Edits to a nanobody against an EF-Tu-like domain protein

The target is a translation elongation factor EF-Tu-like domain-containing protein from the Patescibacteria group.

Target sequence: MVEKKETTPGEEIGKVIHYFGKAMVAVVRLTGNLAVGDTVKIMRDEEEREEKVESMQVDHQPVESGKAGDEVAIKVSSPTKEGAVVYKIA

Starting nanobody, numbered sequentially along the chain: DVQLVESGGGLVQPGGSLRLSCAYSGSIGSSVPMDWYRQAPGKERELVAGIFFSDKLPADSTNYADSVKGRFTISRDSAKNTVYLQMNSLKPEDTAVYYCNARIYSDDSKDSYWGQGTQVTVSS

All structures and outcomes here are computed rather than measured, and real binding may differ.

1. The first mutant carries D107L and S109H in the binder's CDR3. The parent sequence has no reliable pose on the target, so neither old residue has known contacts. The pair is predicted to be neutral and is not kept. Trading an acid for a hydrophobic side chain and enlarging a nearby serine leaves the placement just as uncertain.

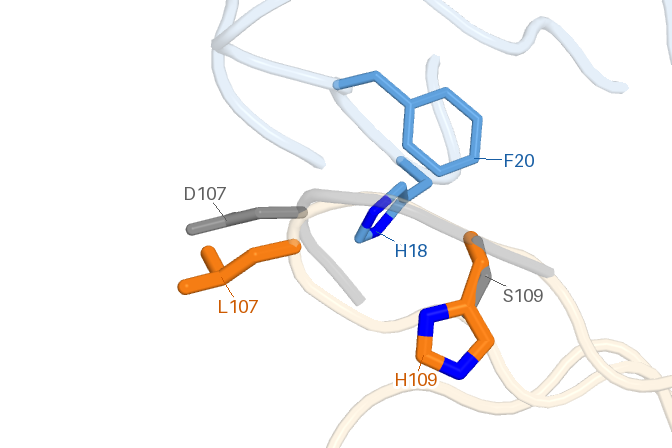
D107L and S109H with target H18 and F20, showing old side chains in gray, new ones in orange and target residues in blue. Dashes in these pictures mark polar contacts in a single prediction; the text counts only contacts that most of the models share.

2. Y105H replaces a CDR3 tyrosine, whose partners are unknown, with a smaller, more polar ring. The mutant ranks lower than the parent sequence. Losing aromatic surface may matter, but there is no dependable pose against which to check this.

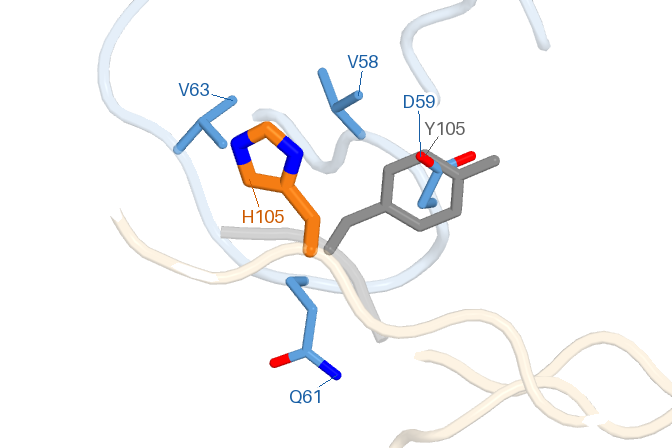
Y105H with target V58, D59, Q61 and V63, the old binder overlaid on the new pose.

3. R103G and S109D remove a positive charge from CDR3 and add a negative one, at positions without established contacts. By the model, this mutant is less likely to bind. It too lacks a settled pose, so the effects of charge and of a more flexible glycine backbone cannot be separated.

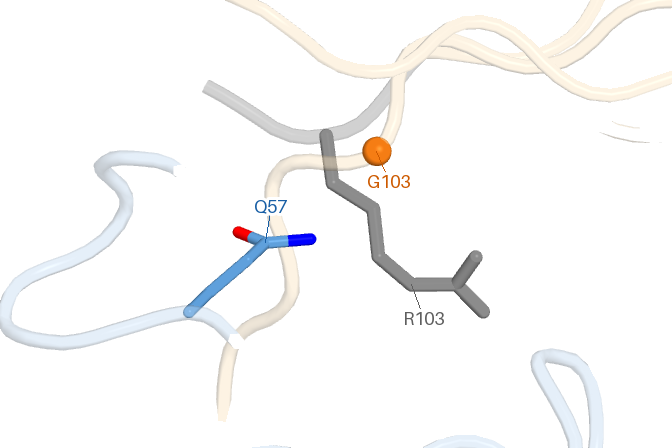
R103G with target Q57, the old binder overlaid on the new pose.

4. In CDR1, S31K introduces a long basic side chain and D35Q neutralizes an acid; neither original residue can be placed on the target. Together the edits are predicted to be deleterious. The more positive loop yields no reliable interface to explain the decline.

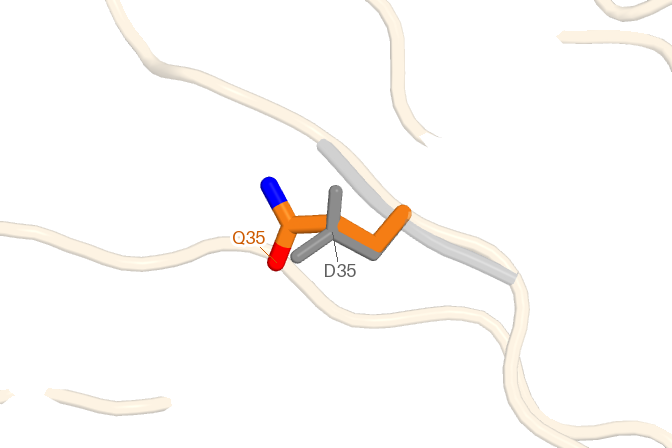
D35Q, with the old binder overlaid on the new pose and no target residue near enough to draw.

5. S31K is next paired with S109I, which makes a CDR3 serine hydrophobic. The contacts of both serines remain undefined. This combination also ranks lower, with an uncertain pose. Both mutants containing K31 fall behind, although each has another edit that could be responsible.

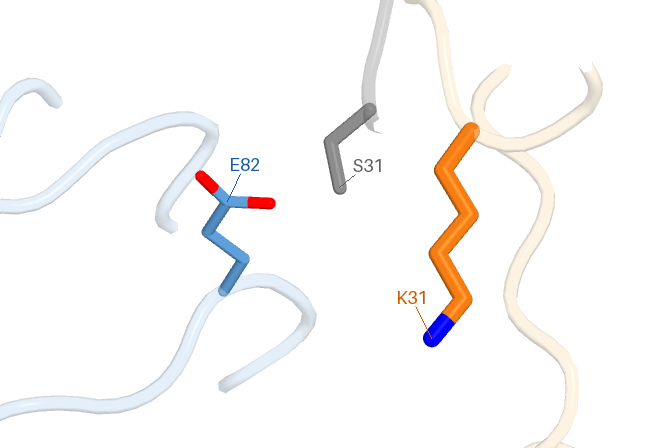
S31K with target E82.

6. S106P constrains the CDR3 backbone, while D108E lengthens an acidic side chain. Neither old residue has an assignable partner. Predicted binding is weaker than for the parent sequence. Proline may restrict the loop unfavorably, but the model offers no trustworthy contacts to support that reading.

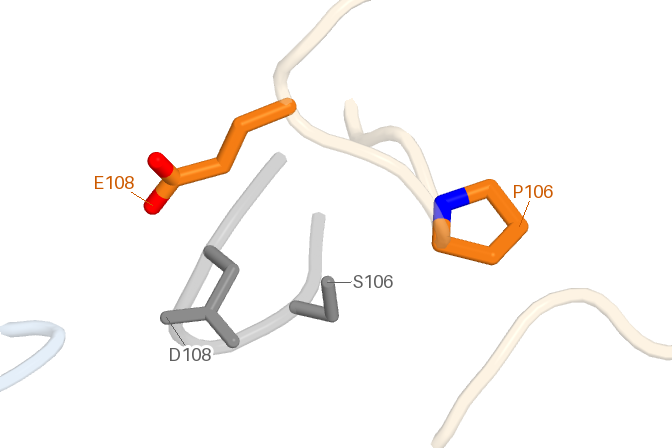
S106P and D108E, with the old binder overlaid on the new pose and no target residue near enough to draw.

7. S106D alone changes the same unplaced serine to an acid. The edit is predicted to be deleterious, so the starting design remains the parent sequence. The pose is still unresolved, although another negative charge beside binder D107 and D108 could plausibly disturb the loop.

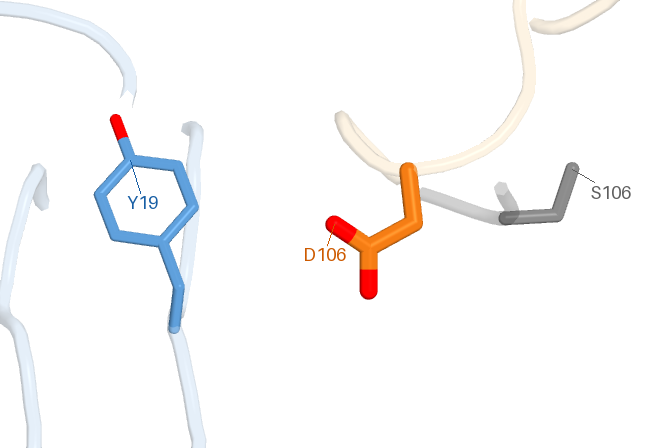
S106D with target Y19, the old binder overlaid on the new pose.

8. In CDR2, F52W enlarges an aromatic ring and L57V shortens an aliphatic side chain, both at positions with no defined contacts. The mutant ranks far higher and becomes the parent sequence. The model now places the binder with confidence: W52 lies against target I17, E82 and G83, and V57 rests against target E82. The broad indole ring may suit the surface formed by an isoleucine and a glycine, where the backbone is exposed. Because the edits arrive together, neither can take sole credit.

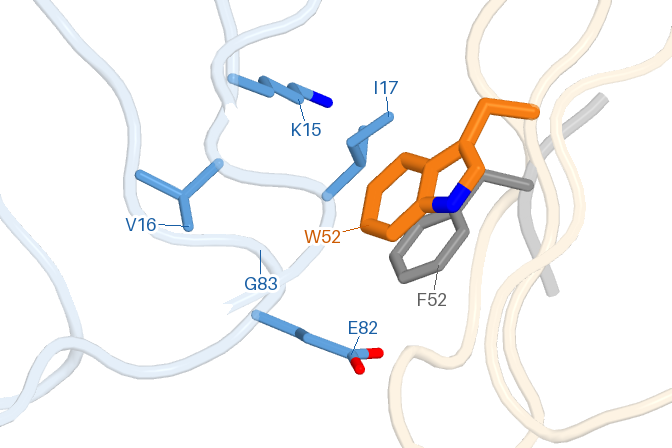
F52W with target K15, V16, I17, E82 and G83.

9. S31R and D35W put large side chains into CDR1. In the parent sequence, S31 hydrogen-bonds to the backbone of target I17, and D35 forms a salt bridge with target R29 while sitting near the like-charged target E71. This mutant is far less likely to bind, by the model. Its pose is no longer reliable. Tryptophan cannot replace the charge pairing with R29, and arginine may not fit where serine approaches the target backbone; either change could account for the loss.

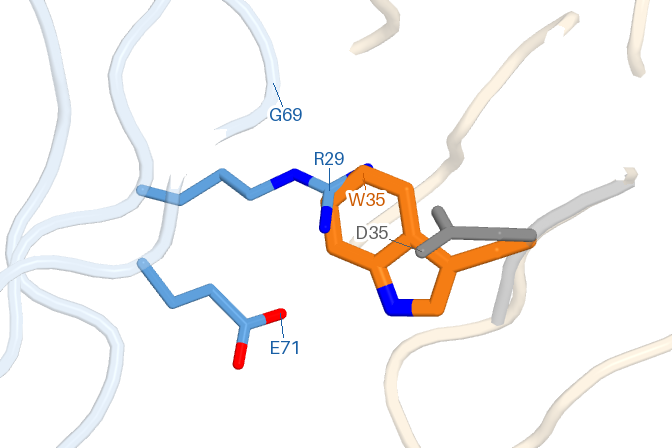
D35W with target R29, G69 and E71, the mutant overlaid on the earlier design's pose.

10. P33V changes a CDR1 proline that sits against target E71. The edit is predicted to be strongly beneficial and is carried forward. V33 only grazes target I17, R29 and E71, so direct contacts do not explain the size of the gain. Valine restores a backbone NH and favors an extended conformation, which may help the loop position its neighboring residues.

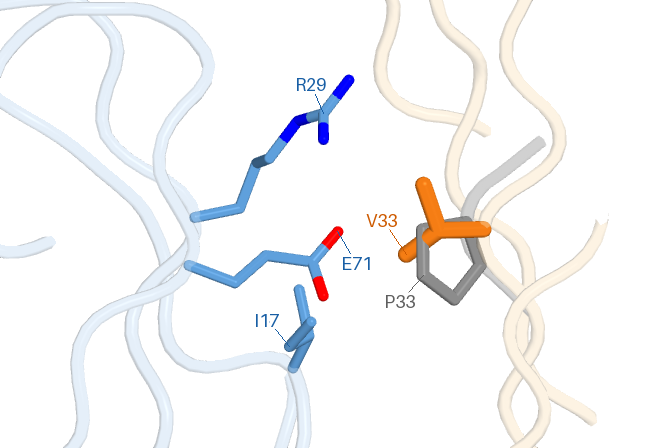
P33V with target I17, R29 and E71.

11. S31L in CDR1 and K56L in CDR2 replace polar residues with leucine. S31 makes the hydrogen bond to the backbone of target I17, and K56 pairs with target E82 in a salt bridge. The mutant is predicted to bind much more weakly, and the model can no longer place it reliably. A leucine side chain can supply neither interaction, which suggests that at least one of these positions needs its polar group.

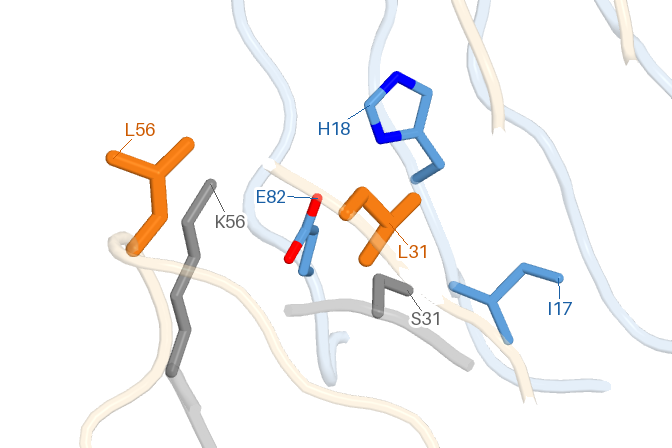
S31L and K56L with target I17, H18 and E82.

12. S31E and D108Y alter the serine bonded to the target I17 backbone and a CDR3 aspartate that lies against target K22 in a salt bridge. The result ranks far lower than the parent sequence. E31 contacts and hydrogen-bonds to target H18, but also presses against the like-charged target E82. Y108 merely brushes target F20 and K22. Elsewhere, binder W52 gains a hydrogen bond to the I17 backbone, while binder S54 loses its bond to E82. Repulsion at E82 and the missing K22 salt bridge probably outweigh the new bonds, in unknown proportions.

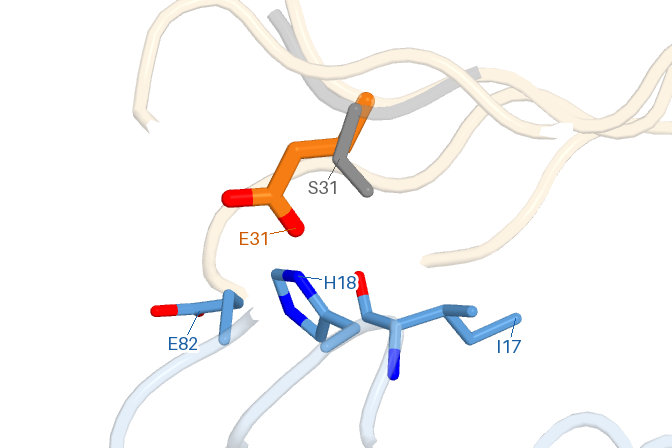
S31E with target I17, H18 and E82.

13. W52V substitutes a small branched residue for the CDR2 tryptophan that covers target I17, E82 and G83. By the model, binding becomes less likely. V52 reaches only I17, and binder S61 loses its hydrogen bond to target K15. Binder S31 gains a bond to target E82 and binder V33 settles against target E71, but these apparently do not compensate. This isolated edit supports the inference that the breadth of the tryptophan ring contributes, although a pose survives without it.

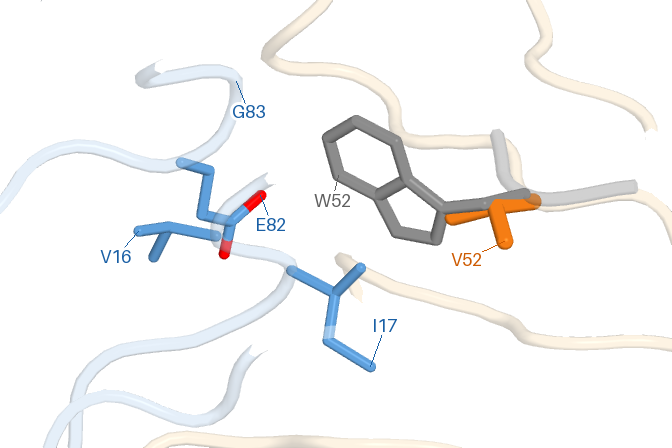
W52V with target V16, I17, E82 and G83.

14. G50A and S54N each add a little bulk to CDR2, where G50 lightly touches target R29 and S54 hydrogen-bonds to target E82. The pair is predicted to be strongly deleterious. A50 and N54 keep those same contacts, but binder K56 loses its salt bridge with E82 and binder V57 no longer rests on that residue. One or both edits probably shift the loop, so preserving an edited residue's own contacts is not enough to protect its neighbors.

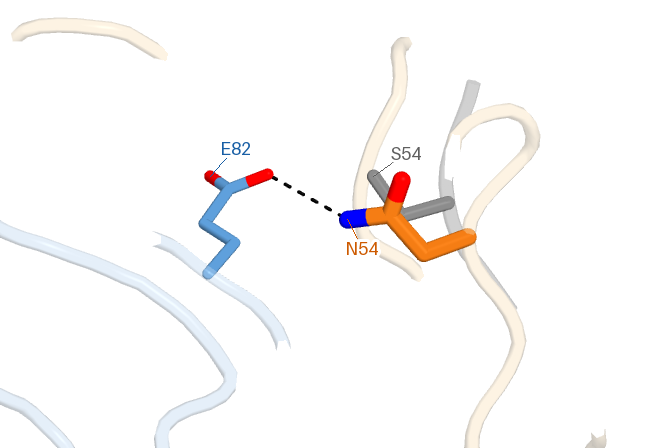
S54N with target E82.

15. V33M in CDR1 and G50K in CDR2 place long side chains at two lightly engaged positions. V33 skims target I17, R29 and E71, and G50 skims R29. Predicted binding is far weaker. M33 does lie against R29 and E71, and K50 forms a salt bridge with E71. However, binder D35 loses its salt bridge with R29, and the framework loses both the contact of L47 with target G69 and the hydrogen bond from S61 to target K15. The added bulk seems to displace established interactions, and K50 may also be poorly suited to a site near a target arginine.

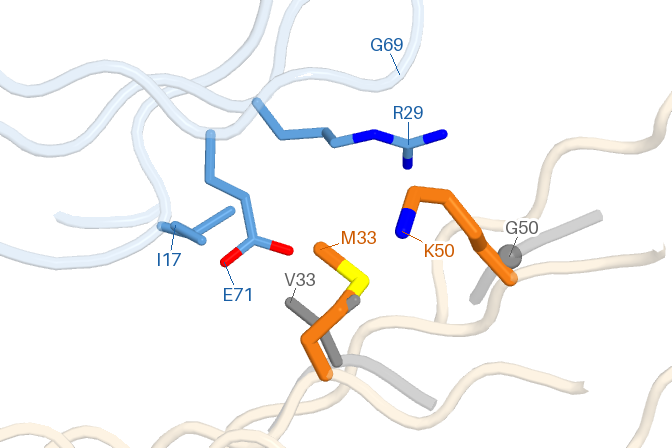
V33M and G50K with target I17, R29, G69 and E71.

16. S109R puts a long, positively charged side chain in place of a CDR3 serine that makes only glancing contact with target F20. The mutant ranks about level with the parent sequence and is not kept. R109 has the same faint contact and gains no salt bridge, suggesting that this position is peripheral and has room for a larger residue.

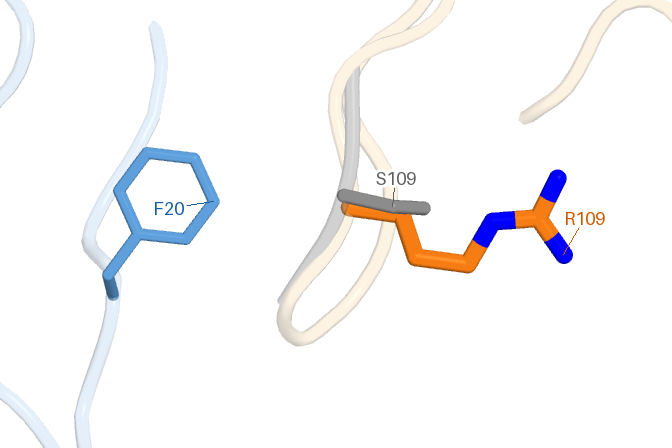
S109R with target F20.

17. M34I changes a CDR1 residue with no consistent target contact, and R103H changes a CDR3 arginine. R103 lies against target E71 and forms a salt bridge with it, but is also close to the positive target R29. This mutant is predicted to bind more tightly and becomes the parent sequence. H103 stays against E71 and hydrogen-bonds to it, binder K110 gains a salt bridge with E71, and I34 likewise has no lasting target contact. A shorter, largely neutral histidine probably eases repulsion from R29 while lysine takes over the charge pairing. An effect of I34 on the binder's own structure cannot be excluded.

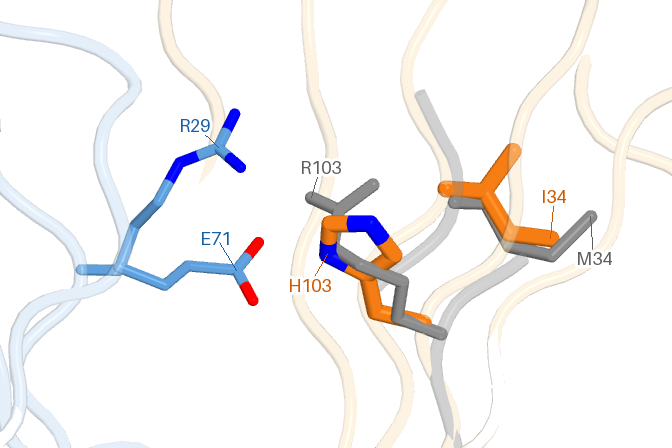
R103H and M34I with target R29 and E71.

18. W52N replaces the CDR2 ring that covers target I17, E82 and G83, and Y105F removes a hydroxyl from CDR3. Y105 spreads across target I17, H18, F20, V27 and E71 and hydrogen-bonds to E71. The mutant ranks far lower, and its placement becomes uncertain. Asparagine lacks the broad surface of tryptophan, while phenylalanine cannot make the bond to E71. The first explanation agrees with the W52V result, but the share due to the hydroxyl is unknown.

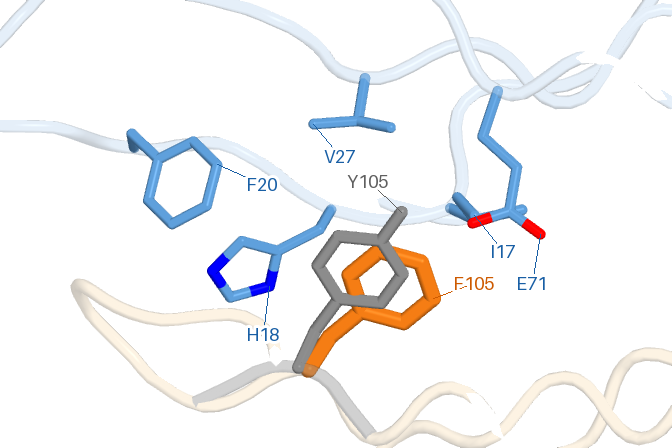
Y105F with target I17, H18, F20, V27 and E71, the mutant overlaid on the earlier design's pose.

The best design overall is mutant 17, which carries P33V, M34I, F52W, L57V and R103H. It ranks far higher than the starting nanobody and has a confidently predicted interface.

Final sequence: DVQLVESGGGLVQPGGSLRLSCAYSGSIGSSVVIDWYRQAPGKERELVAGIWFSDKVPADSTNYADSVKGRFTISRDSAKNTVYLQMNSLKPEDTAVYYCNAHIYSDDSKDSYWGQGTQVTVSS

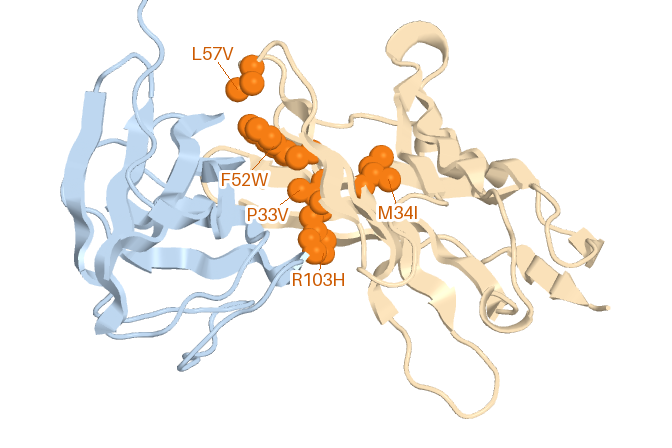
The whole final complex, with the target in pale blue, the binder in pale orange and side chains that differ from the start as orange spheres.

Against this target, the predictions favor aromatic side chains over the strand surface around I17, surrounded by matched polar groups. Binder W52 covers target I17, E82 and G83, and binder Y105 spans the neighboring patch that includes target F20 and V27. Small serines supply hydrogen bonds, from binder S31 to the target I17 backbone and from binder S54 to target E82, which binder K56 and V57 also engage. The backbone of binder S106 bonds to target H18.

The favored charge pattern sets binder acids D35 and D108 against target R29 and K22, and binder lysines K56 against target E82 and K110 against target D59 and E71. Near the oppositely charged target residues R29 and E71, the best design uses valine at binder position 33, glycine at 50 and a hydrogen-bonding histidine at 103. The framework completes the interface, with L47 against target G69, S61 bonded to target K15 and N63 bonded to target R29.

The predictions disfavor proline at binder position 33 and shrinking W52. On the less certain evidence of paired edits, they also disfavor enlarging S31, G50 or S54, long side chains at 33, and removing the charges at 35, 56 or 108. New contacts bring no predicted benefit here when they come with repulsion or displace existing salt bridges.